The target is an anti-sigma factor antagonist from Cyanobacteriota.

Target sequence: MSSAIKVIQPSGILDGNQAGQFRQEIAEAVQGGSEVIIVDFQNVTFMDSSGLGALVLSLKTVRSAGGKLLICSINDQIKMLFELTDMERVFEIFDNREELEQKILES

Starting nanobody, numbered sequentially along the chain: EVQLVESGGGLVQPGGSLTLSCAASGFTFSDYSMAWYRQAPGKKRELVAFIHTDDSTYYMDSVKGRFTISRDNAKNSVYLQMNSLRAEDTAVYYCAAYTPSGQLLSWGQGTLVTVSS

Predicted starting complex, target first:
């Protein structure tokens, strides 16, 4: 049985220029059999609406394949973007990767 | 003490222009990214424009080509040049400062822009 957990760690600015590469990485993880995809934002300093759109489309891709997409380590700029767009209710968000990994172990 | 003070708002006709200013104090301005947000009546606040410490800029789609964000580190100020204003641009505009890692330092009090004929 595959315990297909994939961690994707974008860096810098997640905007329209990086949105396509990000979605491709998600799609490749799904095609490779990953059931849980963790997006670790520790190295992302800024995200705009195009980056958020890519994240939403990626969530749909992962869910259509029966998987889970989990998020951790978002900074205050990204928290504000989620709050202003009501996206905090759409995603499962953890403070850091350690907390997220503990949740996975408990399930 | 950290302060961000917006100014330059007012009443303007459709197609007109305004320049918003945000004067910063209480921190090393050149080390922080700056953003403009706006909040229209009855709507949630939205990101309008962002300028990084390396001068790279980002704009929401509806303002691209009409609005320009800029900064003047010597004056500890960030600006929003708004051209070709439309009624849907009517909002209170807020200045925000972020650390290089994206942590919110402060918000301004807002300046009202009204676009009406």
């Amino acid at each position: 049985m595959s315990s297909a957990i994939k961690v994707i760690q974008p860096s810098g600015i997640l905007d329209g220029n990086q949105a396509g590469q990000f979605r491709q990485e998600i799609a490749e993880a799904v095609q490779g059999g990953s059931e849980v995809i963790i997006v670790d934002f520790q190295n992302v300093t800024f995200m705009d609406s195009s980056g958020l759109g890519a994240l939403v489309l990626s969530l749909k891709t992962v869910r259509s394949a029966g998987g889970k997409l989990l998020i951790c380590s978002i900074n205050d700029q990204i928290k504000m973007l989620f709050e202003l767009t009501d996206m905090e209710r759409v995603f499962e968000i953890f403070d850091n990767r350690e907390e997220l990994e503990q949740k996975i172990l408990e399930s | 003490e950290v302060q961000l003070v917006e100014s330059g708002g007012g009443l303007v006709q459709p197609g007109g222009s305004l320049t918003l200013s945000c004067a910063a104090s209480g921190f090393t301005f050149s080390d922080y990214s700056m953003a403009w947000y706006r909040q229209a009546p009855g709507k949630k606040r939205e990101l309008v424009a962002f300028i990084h410490t390396d001068d790279s800029t980002y704009y929401m789609d509806s303002v691209k080509g009409r609005f320009t964000i800029s900064r003047d580190n010597a004056k500890n100020s960030v600006y929003l040049q708004m051209n070709s204003l439309r009624a849907e641009d009517t909002a209170v505009y807020y200045c925000a400062a972020y650390t290089p890692s994206g942590q919110l330092l402060s918000w301004g009090q807002g300046t009202l822009v009204t676009v009406s004929s």

All structures and effects on binding here are a prediction model's presumably sensible guesses, rather than measurements.

## Ser56 and Gly102

What happens when the nanobody takes Ser56Ile in its CDR2 loop and Gly102Gln in CDR3? The mutant ranks worse, so the starting sequence remains the working design. Neither can be placed reliably on the target, leaving no contacts to explain the difference.

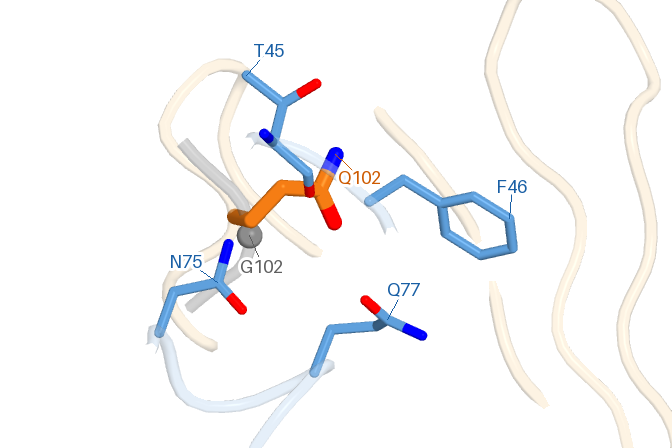
Gly102Gln with target Thr45, Phe46, Asn75 and Gln77; close-ups show old side chains in gray, new ones in orange and target residues in blue. Only one of the repeated predictions is pictured each time, with dashes for its possible hydrogen bonds; the discussion ignores those that don't recur across predictions.

## Phe50 and Tyr98

How does the binder fare with a larger ring in CDR2, Phe50Trp, and a small amide in CDR3, Tyr98Asn? The pair is expected to hurt. With the binding geometry unsettled, neither substitution can be singled out.

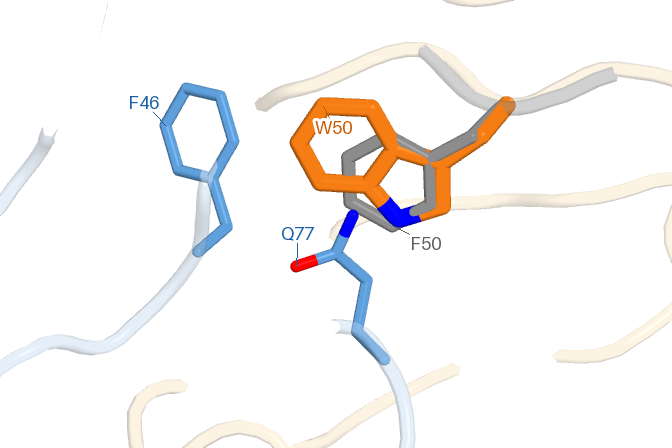
Phe50Trp with target Phe46 and Gln77, the old binder overlaid on the new pose.

## Flexibility in CDR3

What about Tyr98Met and Ser101Gly, which give CDR3 a flexible side chain and a freer backbone? They are predicted to diminish binding. A looser loop may cost more to order, though there is no dependable pose to support that idea.

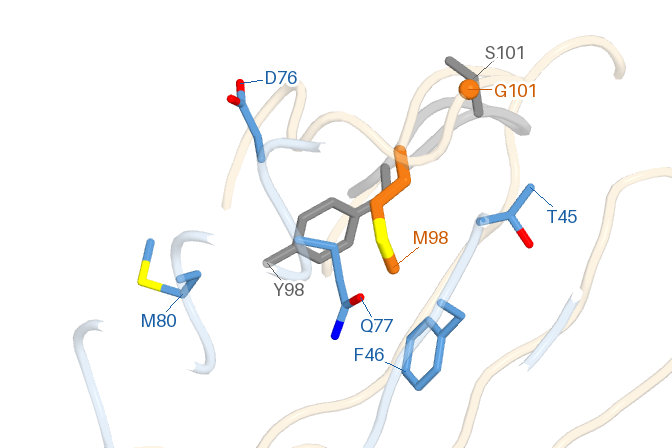
Ser101Gly and Tyr98Met with target Thr45, Phe46, Asp76, Gln77 and Met80.

## Two valines and an alanine

Where do Phe50Val, Tyr58Val and Gly102Ala leave the binder? It ranks worse. CDR2 loses two aromatic rings and CDR3 gains a methyl group, but what they would touch is uncertain.

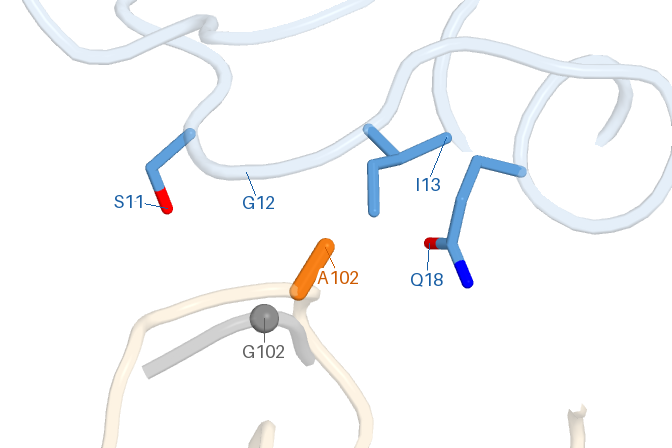
Gly102Ala with target Ser11, Gly12, Ile13 and Gln18, the old binder overlaid on the new pose.

## Two tyrosines and a proline

What comes of combining Tyr58Ala in CDR2 with Tyr98Leu and Pro100Gln in CDR3? These substitutions are expected to hurt. They remove aromatic surface and a backbone restraint, although the modelled complex is too doubtful to show which matters.

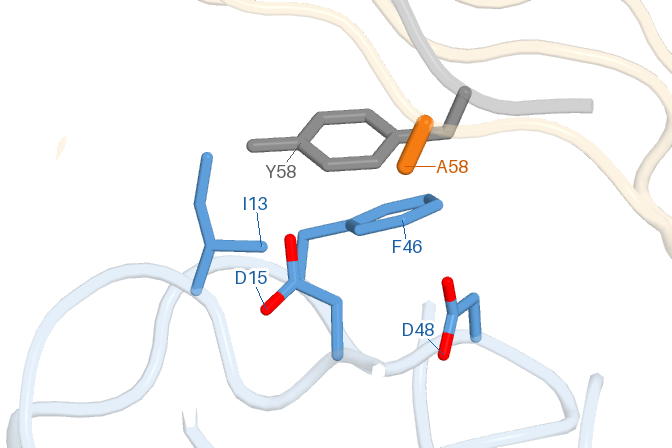
Tyr58Ala with target Ile13, Asp15, Phe46 and Asp48.

## A hydroxyl and a charge

Do Tyr98Phe and Gln103Lys in CDR3 make a difference? The mutant ranks about the same, and the working design stays. Unlike the start, however, it has a credible pose. Binder Phe98, lacking tyrosine's hydroxyl, rests against target Gln77 and Met80. Binder Lys103 only grazes target Asp76 despite their opposite charges.

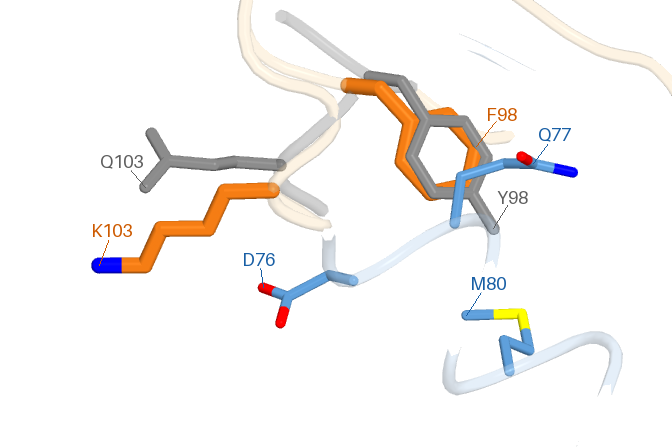
Tyr98Phe and Gln103Lys with target Asp76, Gln77 and Met80.

## Small polar side chains

How do Tyr58Asn and Gly102Thr, which put small polar groups in CDR2 and CDR3, compare? They are predicted to diminish binding. The mutant finds no clear orientation, so contacts offer no explanation.

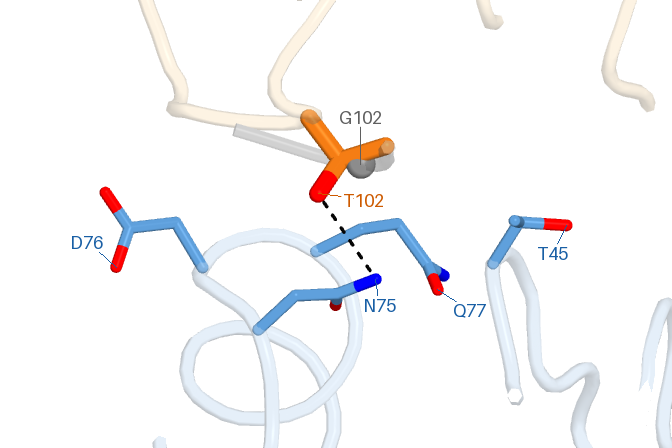
Gly102Thr with target Thr45, Asn75, Asp76 and Gln77.

## Hydrophobic bulk

What if the binder gains hydrophobic bulk through Phe50Trp and Gly102Leu? It ranks worse. Greasy side chains generally need a matching surface, and no convincing fit emerges here.

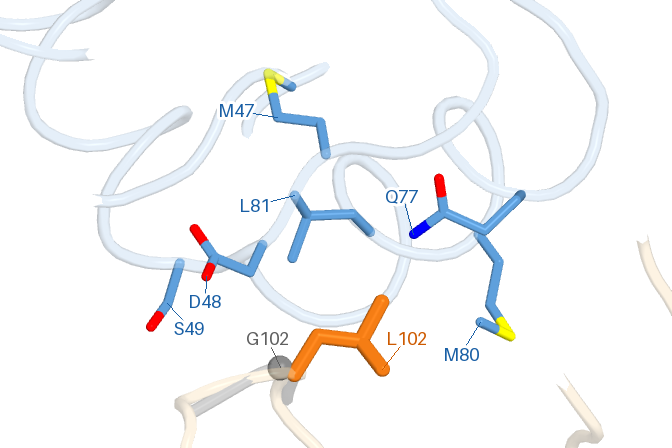
Gly102Leu with target Met47, Asp48, Ser49, Gln77, Met80 and Leu81, the old binder overlaid on the new pose.

## Polarity in CDR3

What is the effect of Tyr98Thr with Leu104Asn? The combination is expected to hurt. CDR3 has less nonpolar surface to bury, a possible cause that the uncertain placement cannot confirm.

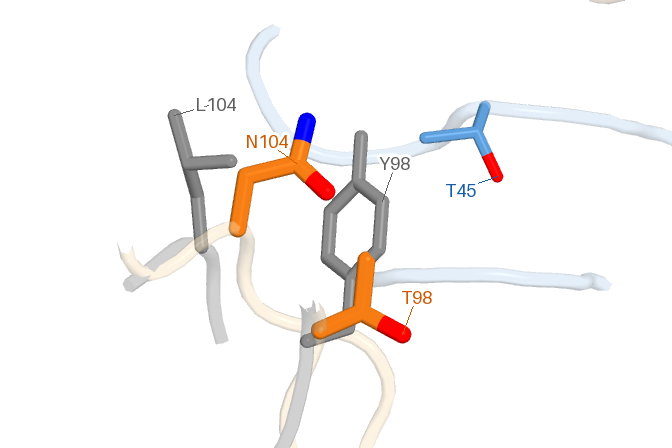
Tyr98Thr and Leu104Asn with target Thr45, the old binder overlaid on the new pose.

## Redistributing rings

What if Tyr58Thr and Tyr98Asn remove two binder rings while Gly102His adds one? This mutant ranks worse than the working design. Its position on the target is unresolved, and so is the cause.

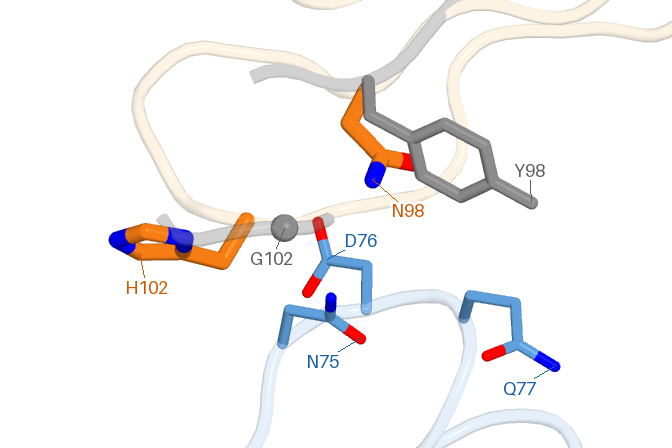
Gly102His and Tyr98Asn with target Asn75, Asp76 and Gln77, the old binder overlaid on the new pose.

## Phe50, Ser101 and Gly102

How does Phe50Val in CDR2 combine with Ser101Asn and Gly102Thr in CDR3? The set is predicted to diminish binding. Enlarging adjacent residues could crowd CDR3, but without a trustworthy pose that is conjecture.

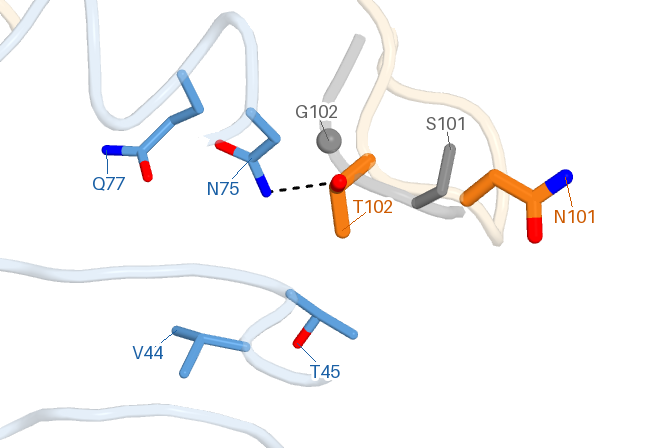
Gly102Thr and Ser101Asn with target Val44, Thr45, Asn75 and Gln77.

## His52 and Asp54

What follows when His52Pro stiffens CDR2 and Asp54Asn removes a negative charge? The changes are expected to hurt, with no reliable contacts to say why. The starting sequence is still the working design.

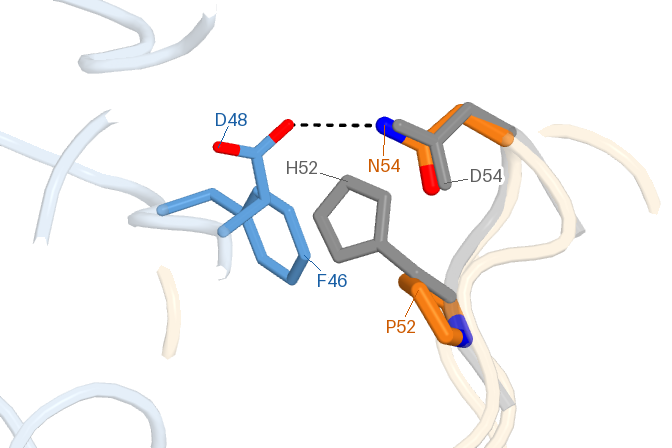
His52Pro and Asp54Asn with target Phe46 and Asp48, the old binder overlaid on the new pose.

## Three positions in CDR2

How does the binder respond to His52Phe, Asp55Gly and Tyr58His? It ranks far better, and this mutant becomes the working design.

Where the start had no settled pose, binder Phe52 now lies against target Ile13 and Phe46, hydrophobic loop residues that plausibly suit a nonpolar ring. Binder His58 meets target Phe46 and Asp48, a fitting spot for a ring that is both aromatic and polar. Binder Gly55 makes no lasting contact, though it might let the loop turn more easily. The three substitutions arrive together, so none earns the credit alone.

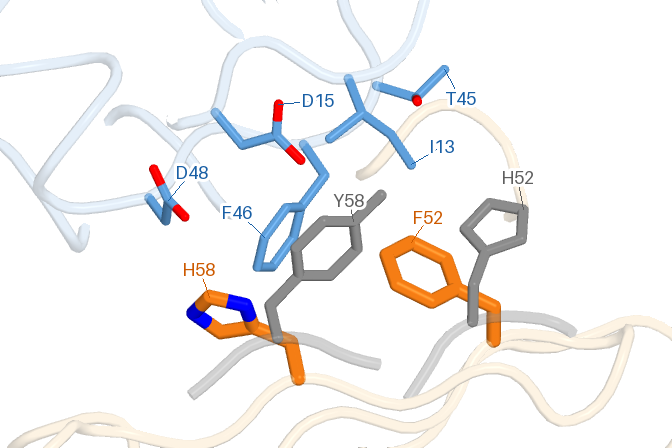
Tyr58His and His52Phe with target Ile13, Asp15, Thr45, Phe46 and Asp48.

## Charged side chains

What do Phe50Arg, Phe52Asp and Gly102Lys do to the new working design? They are predicted to diminish binding sharply and are not kept.

Beforehand, both binder phenylalanines touch target Phe46, and binder Gly102 forms backbone-to-backbone hydrogen bonds with target Asp76 and Gln77. Afterward, there is no reliable pose. Burying charges against a hydrophobic patch is probably costly, and lysine may also disturb the backbone pairing.

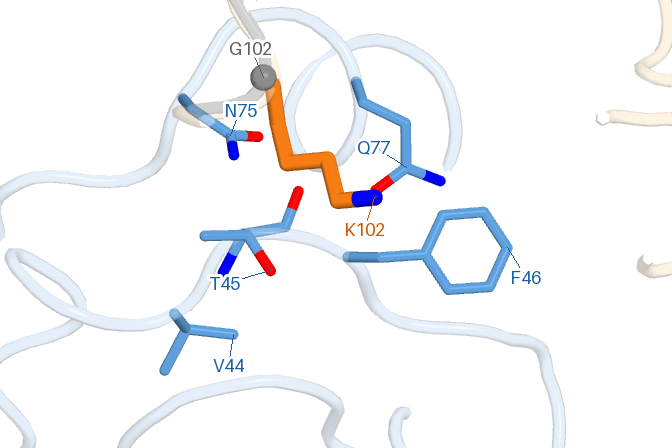
Gly102Lys with target Val44, Thr45, Phe46, Asn75 and Gln77, the mutant overlaid on the working design's pose.

## Larger residues in CDR3

How about Ser101Leu, Gly102Ile and Leu104Tyr? The mutant ranks far worse, leaving the working design unchanged.

All three original binder residues hydrogen-bond through their backbones: Ser101 to target Asn75, Gly102 to Asp76 and Gln77, and Leu104 to Asp76, which it also leans against. The mutant loses its well-defined placement, perhaps because bulkier side chains keep that backbone from approaching closely.

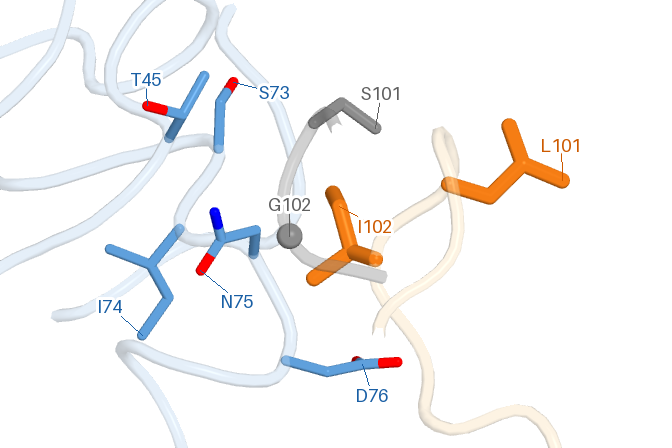
Gly102Ile and Ser101Leu with target Thr45 and Ser73 through Asp76, the mutant overlaid on the working design's pose.

## Tyr98 and Gln103

What happens when Tyr98Phe is paired with Gln103Asn? The pair is predicted to boost binding greatly, and both substitutions join the working design.

Binder Tyr98 contacts target Gln77, whereas Phe98 also reaches Met80 in the same helix, whose nonpolar side chain may prefer a ring without a hydroxyl. Binder Gln103 merely brushes target Asn75 and Asp76, while the shorter Asn103 nestles against Asp76 and hydrogen-bonds to its backbone. Elsewhere, binder framework residue Glu46 gains contact with target Leu84.

Tyr98Phe left the ranking about level alongside Gln103Lys. That comparison had a different CDR2 as well, so it does not isolate the asparagine's contribution.

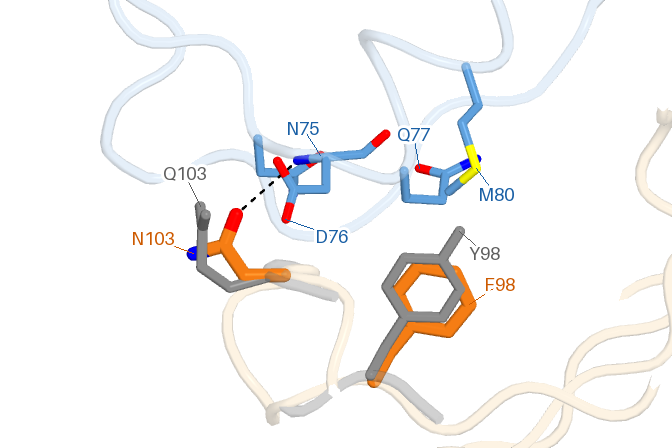
Tyr98Phe and Gln103Asn with target Asn75, Asp76, Gln77 and Met80.

## Phe98 and Gly102

Where does the binder land with Phe98Tyr and Gly102Pro? These substitutions are expected to hurt badly, and neither is carried forward.

The working design sets Phe98 against target Gln77 and Met80 and pairs Gly102 with the target's backbone, but the mutant cannot be placed with confidence. Proline is the likelier culprit, since it restricts the backbone and lacks an amide hydrogen, while Tyr98 has already proved compatible with a clear pose. The restored hydroxyl may still contribute.

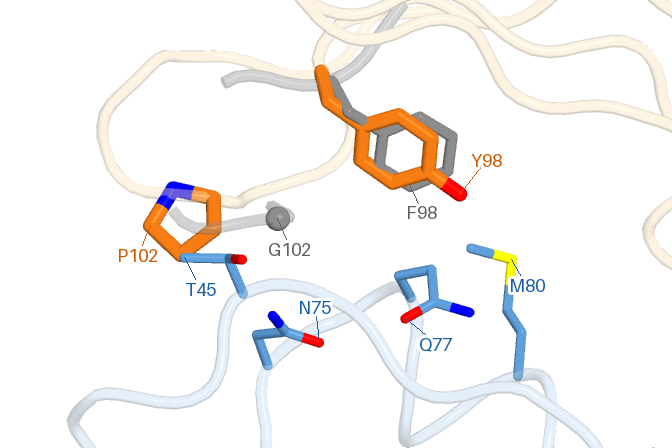
Gly102Pro and Phe98Tyr with target Thr45, Asn75, Gln77 and Met80, the mutant overlaid on the working design's pose.

## What this target wants

The best design carries His52Phe, Asp55Gly, Tyr58His, Tyr98Phe and Gln103Asn. It ranks far better than the start and has a confidently predicted interface.

Its sequence: EVQLVESGGGLVQPGGSLTLSCAASGFTFSDYSMAWYRQAPGKKRELVAFIFTDGSTHYMDSVKGRFTISRDNAKNSVYLQMNSLRAEDTAVYYCAAFTPSGNLLSWGQGTLVTVSS

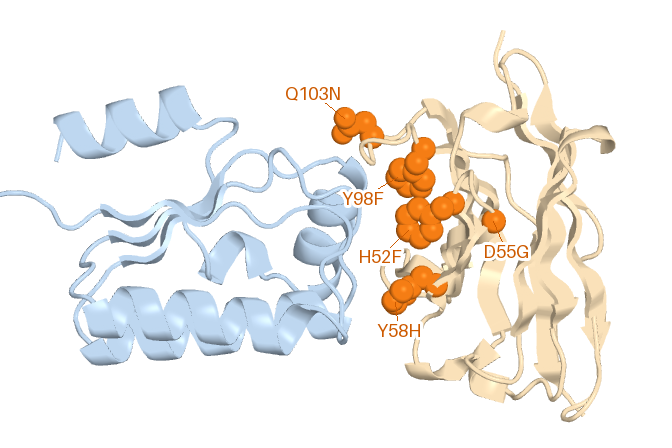
The whole final complex, with the target pale blue, the binder pale orange and side chains that differ from the start as orange spheres.

The predictions favor hydrophobic cover around target Phe46, supplied by binder Leu47, Phe50 and Phe52, with Phe52 also reaching target Ile13. At binder position 58 they favor a polar ring: histidine touches target Phe46 and hydrogen-bonds to Asp48.

Target Met80 draws aromatic partners, namely binder Phe98 and the framework's Tyr37 and Trp107. Binder Lys44 and Glu46 both contact target Leu84, and the lysine adds a salt bridge to target Asp86 and a hydrogen bond to the backbone of Glu83. These framework roles rest on the modelled structure alone, as no mutant varies them.

Along target Asn75 to Gln77, the predictions favor a close approach by CDR3, with small Ser101 and Gly102, a short amide at 103, and Leu104 bonding through its backbone. They argue against charges at binder positions 50 and 52 and against bulk or proline at 102. Every mutant replacing Gly102 ranks worse, and although each carries other substitutions too, glycine is the best-supported choice there.